A nanobody against a probable Brix domain protein

A tryptophan, the bulkiest of side chains, marks the site considered here, a patch made largely of strands on a probable Brix domain-containing ribosomal biogenesis protein from a Candidatus Bathyarchaeota archaeon. All structures and effects on binding described here come from prediction, not from laboratory tests.

Target sequence: MILLTTSRRPTRNVRTFCRDLSHVIPGTLRVNRGKLSRMGIAEKALELNAEKVAVIDRWKGGPGKIQLFRVVGGEGLKLIPPIIYLRGVTLRREIPGAIIRGRRIKSMAILESQGATSDIEKFKNACSEFFEIPIISQSEVLGGKYDAFMKIFTDKVGYLIVTFILLPEKIETGPRMKISHLIWETNHAG

Starting nanobody: QVKLEESGGGLVQAGGSLRLSCAASERISDDAAMAWFRQAPGAEREFVAVIMLIDDDTYYADSVKGRFTISRDNAKVTVYLQMNNLKREDTAVYFCAVAIPGFSVSKAEQYDYWGQGTQVTVSS

A model of the two together, with the target as the first chain:
Amino acid sequence: MILLTTSRRPTRNVRTFCRDLSHVIPGTLRVNRGKLSRMGIAEKALELNAEKVAVIDRWKGGPGKIQLFRVVGGEGLKLIPPIIYLRGVTLRREIPGAIIRGRRIKSMAILESQGATSDIEKFKNACSEFFEIPIISQSEVLGGKYDAFMKIFTDKVGYLIVTFILLPEKIETGPRMKISHLIWETNHAG
Amino acid sequence: QVKLEESGGGLVQAGGSLRLSCAASERISDDAAMAWFRQAPGAEREFVAVIMLIDDDTYYADSVKGRFTISRDNAKVTVYLQMNNLKREDTAVYFCAVAIPGFSVSKAEQYDYWGQGTQVTVSS
Repeated sequence: MILLTTSRRPTRNVRTFCRDLSHVIPGTLRVNRGKLSRMGIAEKALELNAEKVAVIDRWKGGPGKIQLFRVVGGEGLKLIPPIIYLRGVTLRREIPGAIIRGRRIKSMAILESQGATSDIEKFKNACSEFFEIPIISQSEVLGGKYDAFMKIFTDKVGYLIVTFILLPEKIETGPRMKISHLIWETNHAG
Repeated sequence: QVKLEESGGGLVQAGGSLRLSCAASERISDDAAMAWFRQAPGAEREFVAVIMLIDDDTYYADSVKGRFTISRDNAKVTVYLQMNNLKREDTAVYFCAVAIPGFSVSKAEQYDYWGQGTQVTVSS
């Protein structure tokens, strides 16, 4: 179980993005932040038997940063690299042809790509480990075992794009994330 | 095209302090990473510190954590590196750099714009 929540005082777009992720990534549960401290979130995660928490922080009214945490007993949240800085997101309702309601995704994989840079491969591995979803070949993705896959690629400008594709239709369902920076230097080994 | 100019380098005794400045020719995008790197003679450029202009969060190389502080002005035109308790190992040319975007902010190849560098020499 992985909890998805926001920073305190989230905007509508931040809440919607968090909900979109909870609907597309299996094994995730959205929890309202309210006035909970980081310790309060850790306690909530223990109540729900969640070992991991992702927190979506706002910037200029939209989602600006995602922080990934492991729950450490009743003692709090330990930050897991990378910290994900967002240039922007495209909500599922903003993606033409996306089916937002009535479809549950029960199985997901990350699409393996040939020739990806070491930075992209490192990020894929981090996503696979945190969200507990396998990295698989294109033939395995198309083999009918998965309801959707996470696609990770670089746009022409150099931003990292993460999106979700429904199978078997191969239709983008989103949400779509445009990532500006990844921070691996969290000093957690310090 | 952003142009970066470092200043504040010089000669300092071990245990002393220096403050470096990096002036940008124009306002930097809010989603940028601004960083300091350093290069000792015969070595590769080494990451020192970065500030994320989106939220002002900062990240440091282990070798300087607790001794160095990166900061910026509110106009996002100038970035600073406060260096305290300087050691001989800190002797290097210090470079200011900007990345938009970058997927490993500690890697020099991720940075698009660079200053000319300012020399810092720590004597015993």

Numbering is sequential along each chain. The nanobody reaches the site with all three of its binding loops, CDR1, CDR2 and CDR3. Each candidate is made from, and compared with, the best design so far, called the baseline. Mutations are always in the nanobody.

The first candidate changes isoleucine 54 to glutamine in CDR2, and the modelled interface improves greatly. Isoleucine lies against target Trp59 and Tyr85, with a backbone hydrogen bond to Trp59. Glutamine loses that bond but keeps both ring contacts and bonds to the backbone of target Gly64. Its slender stem and polar tip seem suited to aromatic rings beside an available peptide group. Gln54 enters the baseline.

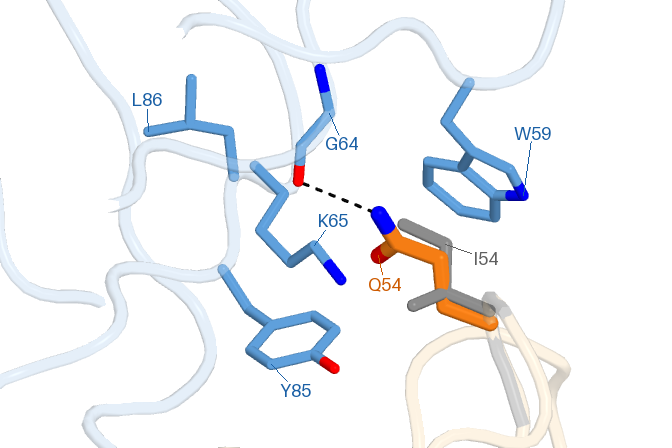
Isoleucine 54 to glutamine near target Trp59, Gly64 and Tyr85, with the old side chain gray, the new one orange and target residues blue. In every panel, a dashed line is a polar contact in that particular model; the discussion ignores those that don't recur across predictions.

Changing glycine 102 to arginine together with phenylalanine 103 to tyrosine, both in CDR3, ranks far lower. Arginine preserves the backbone pairing with target Ser180 and Leu182. Tyrosine keeps contact with target Leu160 and Leu182 and gains Asp119, but gives up Tyr159, Ile179 and a backbone bond to Trp184. The ring appears displaced, though neither mutation can be blamed alone.

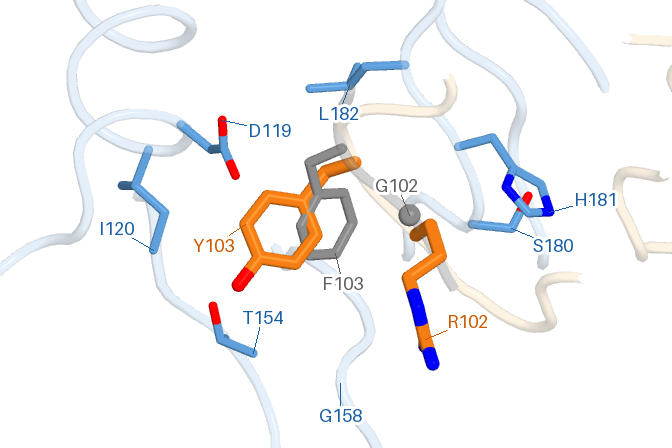
Glycine 102 to arginine and phenylalanine 103 to tyrosine, with target Asp119, Ser180, His181 and Leu182.

With aspartate 55 to tryptophan in CDR2, the candidate underperforms badly in silico. Aspartate forms a salt bridge with target Lys65 and a hydrogen bond to Tyr85. Tryptophan touches more of the target but makes neither bond, and the nanobody's Gln54 loses its hold on Gly64 and Tyr85. Added bulk seems a poor exchange for a well-placed charge.

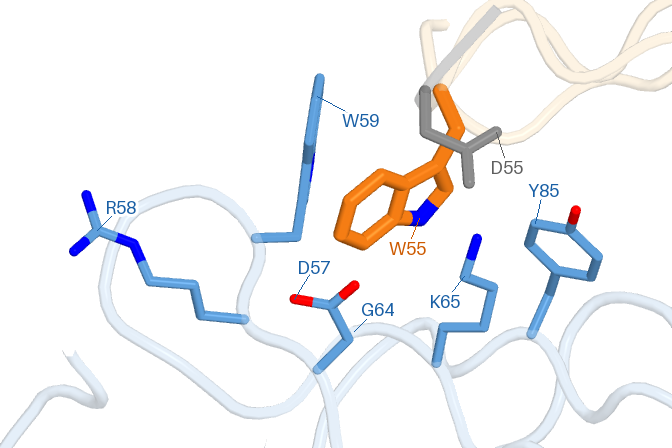
Aspartate 55 to tryptophan among target Trp59, Gly64, Lys65 and Tyr85.

Serine 104 to glycine, in CDR3, ranks much lower. Serine only grazes target Asp119, Leu182 and Trp184, yet the mutant cannot be placed on the target with confidence. Contacts do not explain this; glycine may leave the loop too flexible.

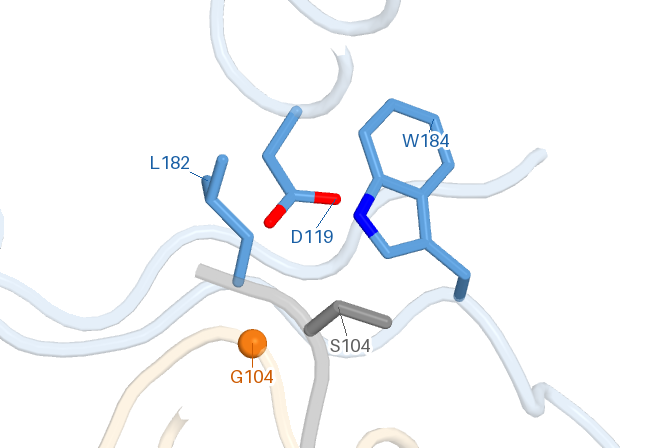
Serine 104 to glycine, laid onto the baseline's pose, near target Asp119, Leu182 and Trp184.

The modelled interface deteriorates sharply on changing glutamine 54 to glycine. A backbone bond to target Trp59 returns, but the packing on both rings and the bond to Gly64 vanish with the side chain. The nanobody's CDR3 also loses contacts with target Leu182 and Trp184, suggesting that position 54 helps seat the whole binder.

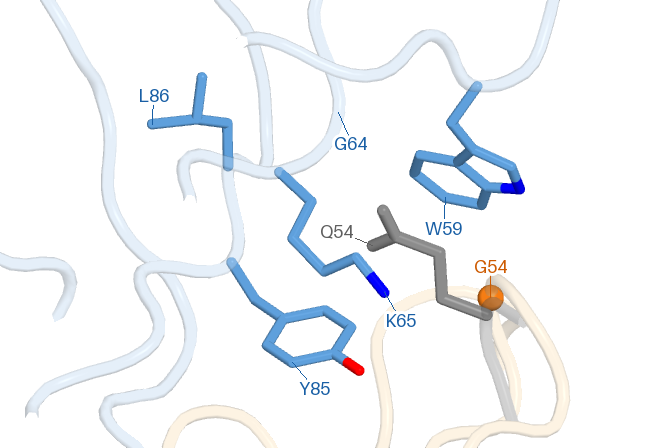
Glutamine 54 to glycine beside target Trp59, Gly64 and Tyr85.

Isoleucine 100 to aspartate, in CDR3, ranks lower. Isoleucine merely brushes target Tyr159 and His181. Aspartate forms a hydrogen bond to Tyr159, but the nanobody's Asp31 loses its own. The bond has only changed hands, perhaps at the cost of shielding another charge from water.

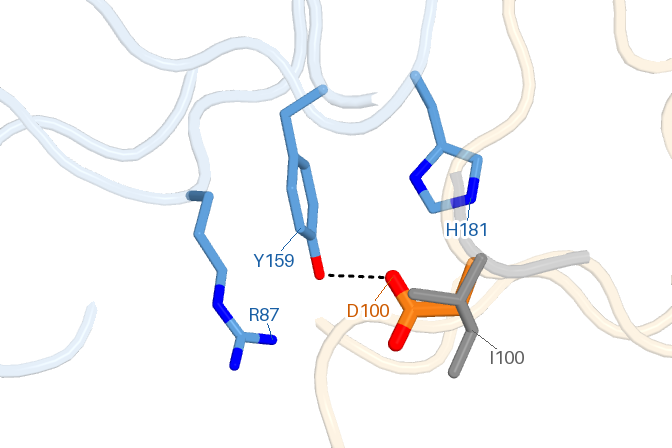
Isoleucine 100 to aspartate near target Arg87, Tyr159 and His181.

Changing aspartate 57 to asparagine in CDR2 leaves the ranking essentially level, and the baseline stands. The salt bridge to target Lys65 gives way to faint contact with Lys65 and Tyr85. It may be dispensable because the nanobody's Asp55 already pairs with that lysine.

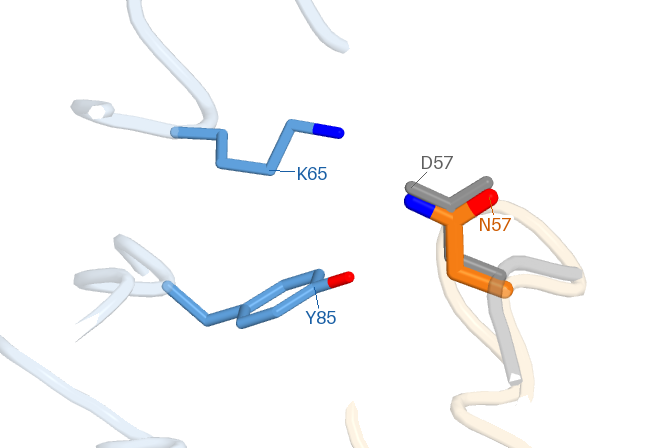
Aspartate 57 to asparagine near target Lys65 and Tyr85.

In CDR1, aspartate 31 to tyrosine performs about the same in silico and is not kept. The salt bridge to target Arg87 and the hydrogen bond to Tyr159 disappear, while the ring rests on Trp59 and Arg87 and the backbone still bonds to His181. Aromatic packing plausibly offsets the lost polar bonds.

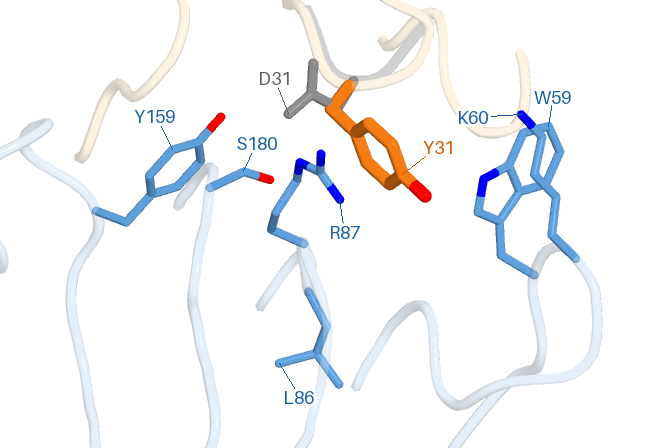
Aspartate 31 to tyrosine with target Trp59, Arg87 and Tyr159.

A candidate carrying glutamine 54 to arginine underperforms in silico. Arginine retains glutamine's contacts and adds a bond to the backbone of target Leu86, but the nanobody's Asp30 leaves Trp59 and its Gly102 loses a bond to His181. The longer, charged side chain may unsettle its surroundings.

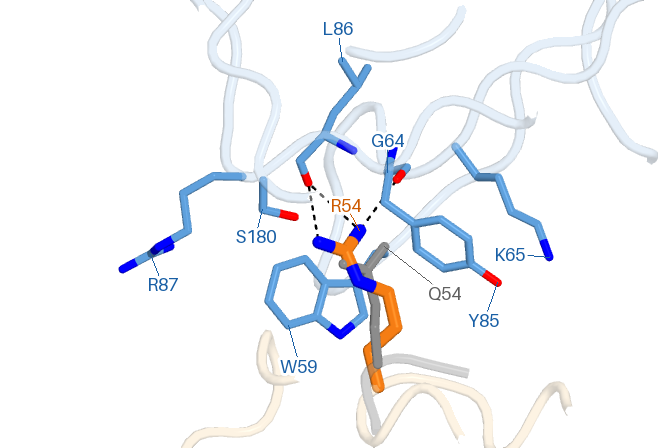
Glutamine 54 to arginine among target Trp59, Gly64, Tyr85 and Leu86.

When glycine 102 to arginine is made alone, the modelled interface deteriorates. Backbone pairing with target Ser180 and Leu182 survives, but the His181 bond is lost, and the nanobody's Phe103 shifts from Leu182 toward Asp119 and Ile120. Both candidates with Arg102 move the neighbouring ring, suggesting little room for a long side chain. The milder drop here implies that tyrosine contributes to the pair's larger one.

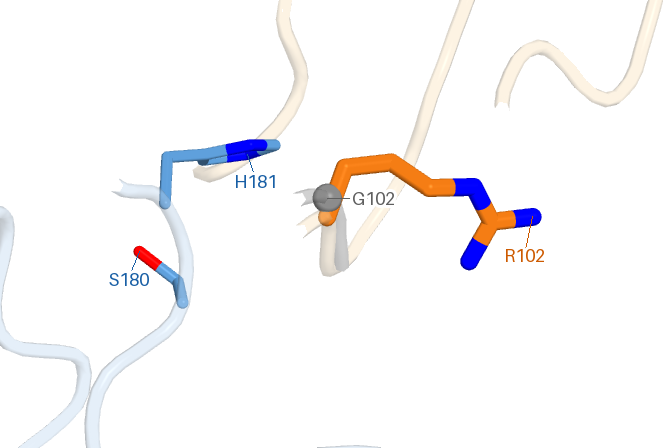
Glycine 102 to arginine beside target Ser180 and His181.

Tyrosine 59 to phenylalanine, in CDR2, outperforms the baseline in silico. Removing the hydroxyl sacrifices a hydrogen bond to target Tyr85, but the ring stays on Ile83 and Ile183 and now also meets Glu185 and His188. It may settle more freely on this partly hydrophobic patch. Phe59 is carried forward.

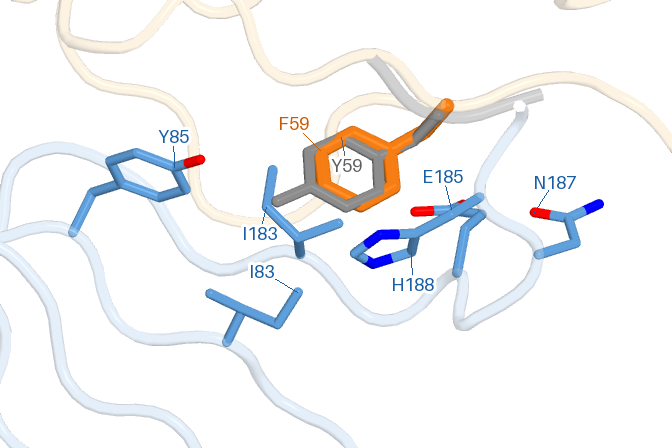
Tyrosine 59 to phenylalanine with target Ile83, Tyr85, Ile183, Glu185 and His188.

Combining glutamine 54 to serine with phenylalanine 59 to tryptophan ranks far lower. Tryptophan touches the same target residues as phenylalanine, whereas serine keeps target Trp59 but loses Tyr85 and Gly64. The short serine is the likelier cause, given the glycine result, but neither mutation is isolated.

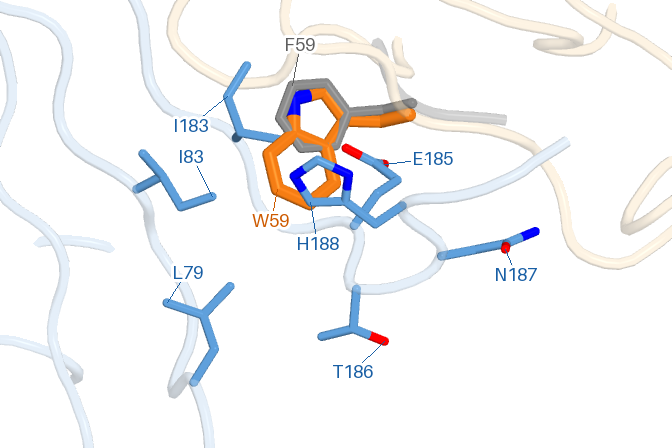
Phenylalanine 59 to tryptophan near target Ile83, Ile183, Glu185 and His188.

With proline 101 to serine and phenylalanine 103 to tyrosine together in CDR3, the modelled interface improves. Serine keeps proline's contacts with target Tyr159 and Ser180 but drops Gly158. Tyrosine trades Tyr159 for His181, keeps the other contacts and adds hydrogen bonds to the backbones of Leu160 and Ile179. Elsewhere, the nanobody gains bonds to target Arg87 and Ser118, while its Asp31 and Asp57 lose theirs to Tyr159 and Lys65. Removing the rigid proline may let tyrosine settle as it cannot beside Arg102, but the credit belongs to the pair. Both enter the baseline.

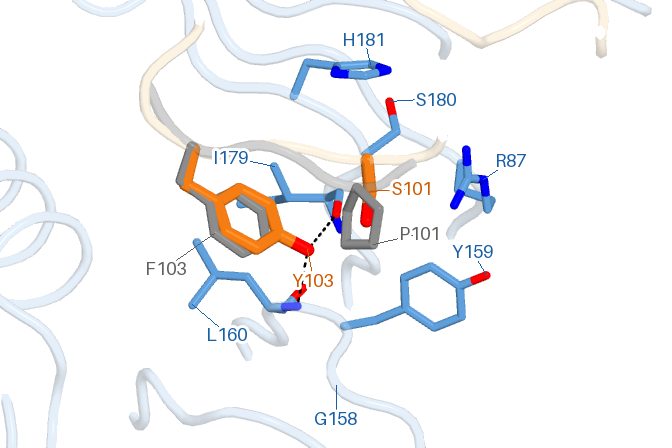
Proline 101 to serine and phenylalanine 103 to tyrosine, with target Tyr159, Leu160, Ile179 and Ser180.

Reverting phenylalanine 59 to tyrosine makes no appreciable difference to the ranking, so Phe59 stays. Either ring covers target Ile83, Ile183 and Glu185. Tyrosine restores the bond to Tyr85, and the nanobody's Asp57 regains its salt bridge. Phenylalanine's earlier advantage seems to depend on the rest of the design.

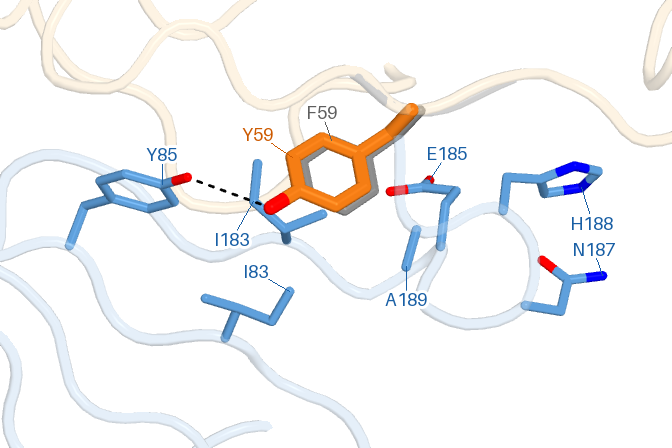
Phenylalanine 59 to tyrosine with target Ile83, Tyr85, Ile183 and Glu185.

Glutamine 110 to lysine, in CDR3, underperforms by a wide margin in silico. A hydrogen bond to target Asp119 becomes a salt bridge, yet the loop loses bonds to target Arg87, Ile179 and Leu182. The nanobody's Lys107 already pairs with Asp119, and a second positive charge may pull the loop out of position.

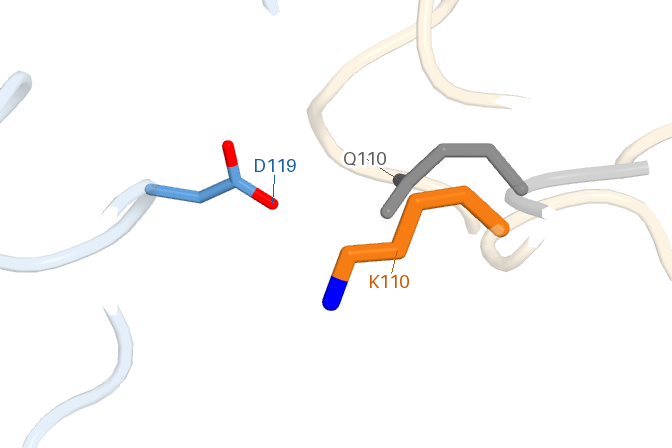
Glutamine 110 to lysine beside target Asp119.

The best design carries Gln54, Phe59, Ser101 and Tyr103. It ranks far higher than the starting nanobody, and its interface is predicted with confidence.

Final nanobody: QVKLEESGGGLVQAGGSLRLSCAASERISDDAAMAWFRQAPGAEREFVAVIMLQDDDTFYADSVKGRFTISRDNAKVTVYLQMNNLKREDTAVYFCAVAISGYSVSKAEQYDYWGQGTQVTVSS

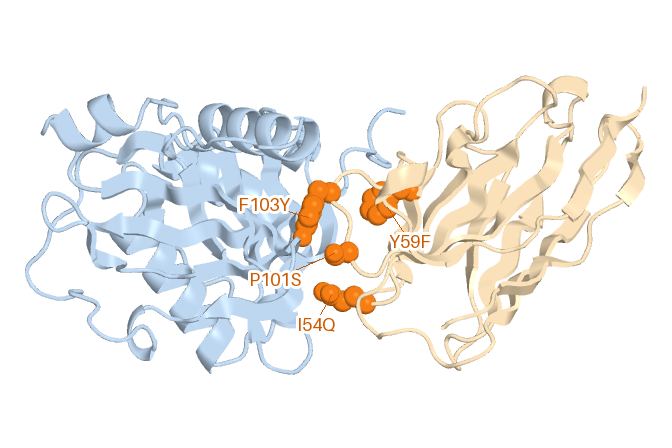
The final complex, with the target pale blue, the nanobody pale orange and side chains that differ from the start as orange spheres.

For this target, the predictions favor a CDR3 whose backbone pairs with the strand from Ser180 to Leu182. That loop does best with glycine at 102, serine retained at 104, and Ser101 together with Tyr103, whose hydroxyl can reach the target backbone. In CDR2 they favor glutamine at 54 to span target Trp59, Tyr85 and Gly64, aspartate at 55 facing Lys65, and phenylalanine or tyrosine at 59 over Ile83 and Ile183. Nanobody positions 31 and 57 tolerate the loss of their charge. The predictions disfavor very small residues at 54, tryptophan at 55, and new charges at 54, 100, 102 or 110, even where these add a bond, since contacts elsewhere are lost in exchange.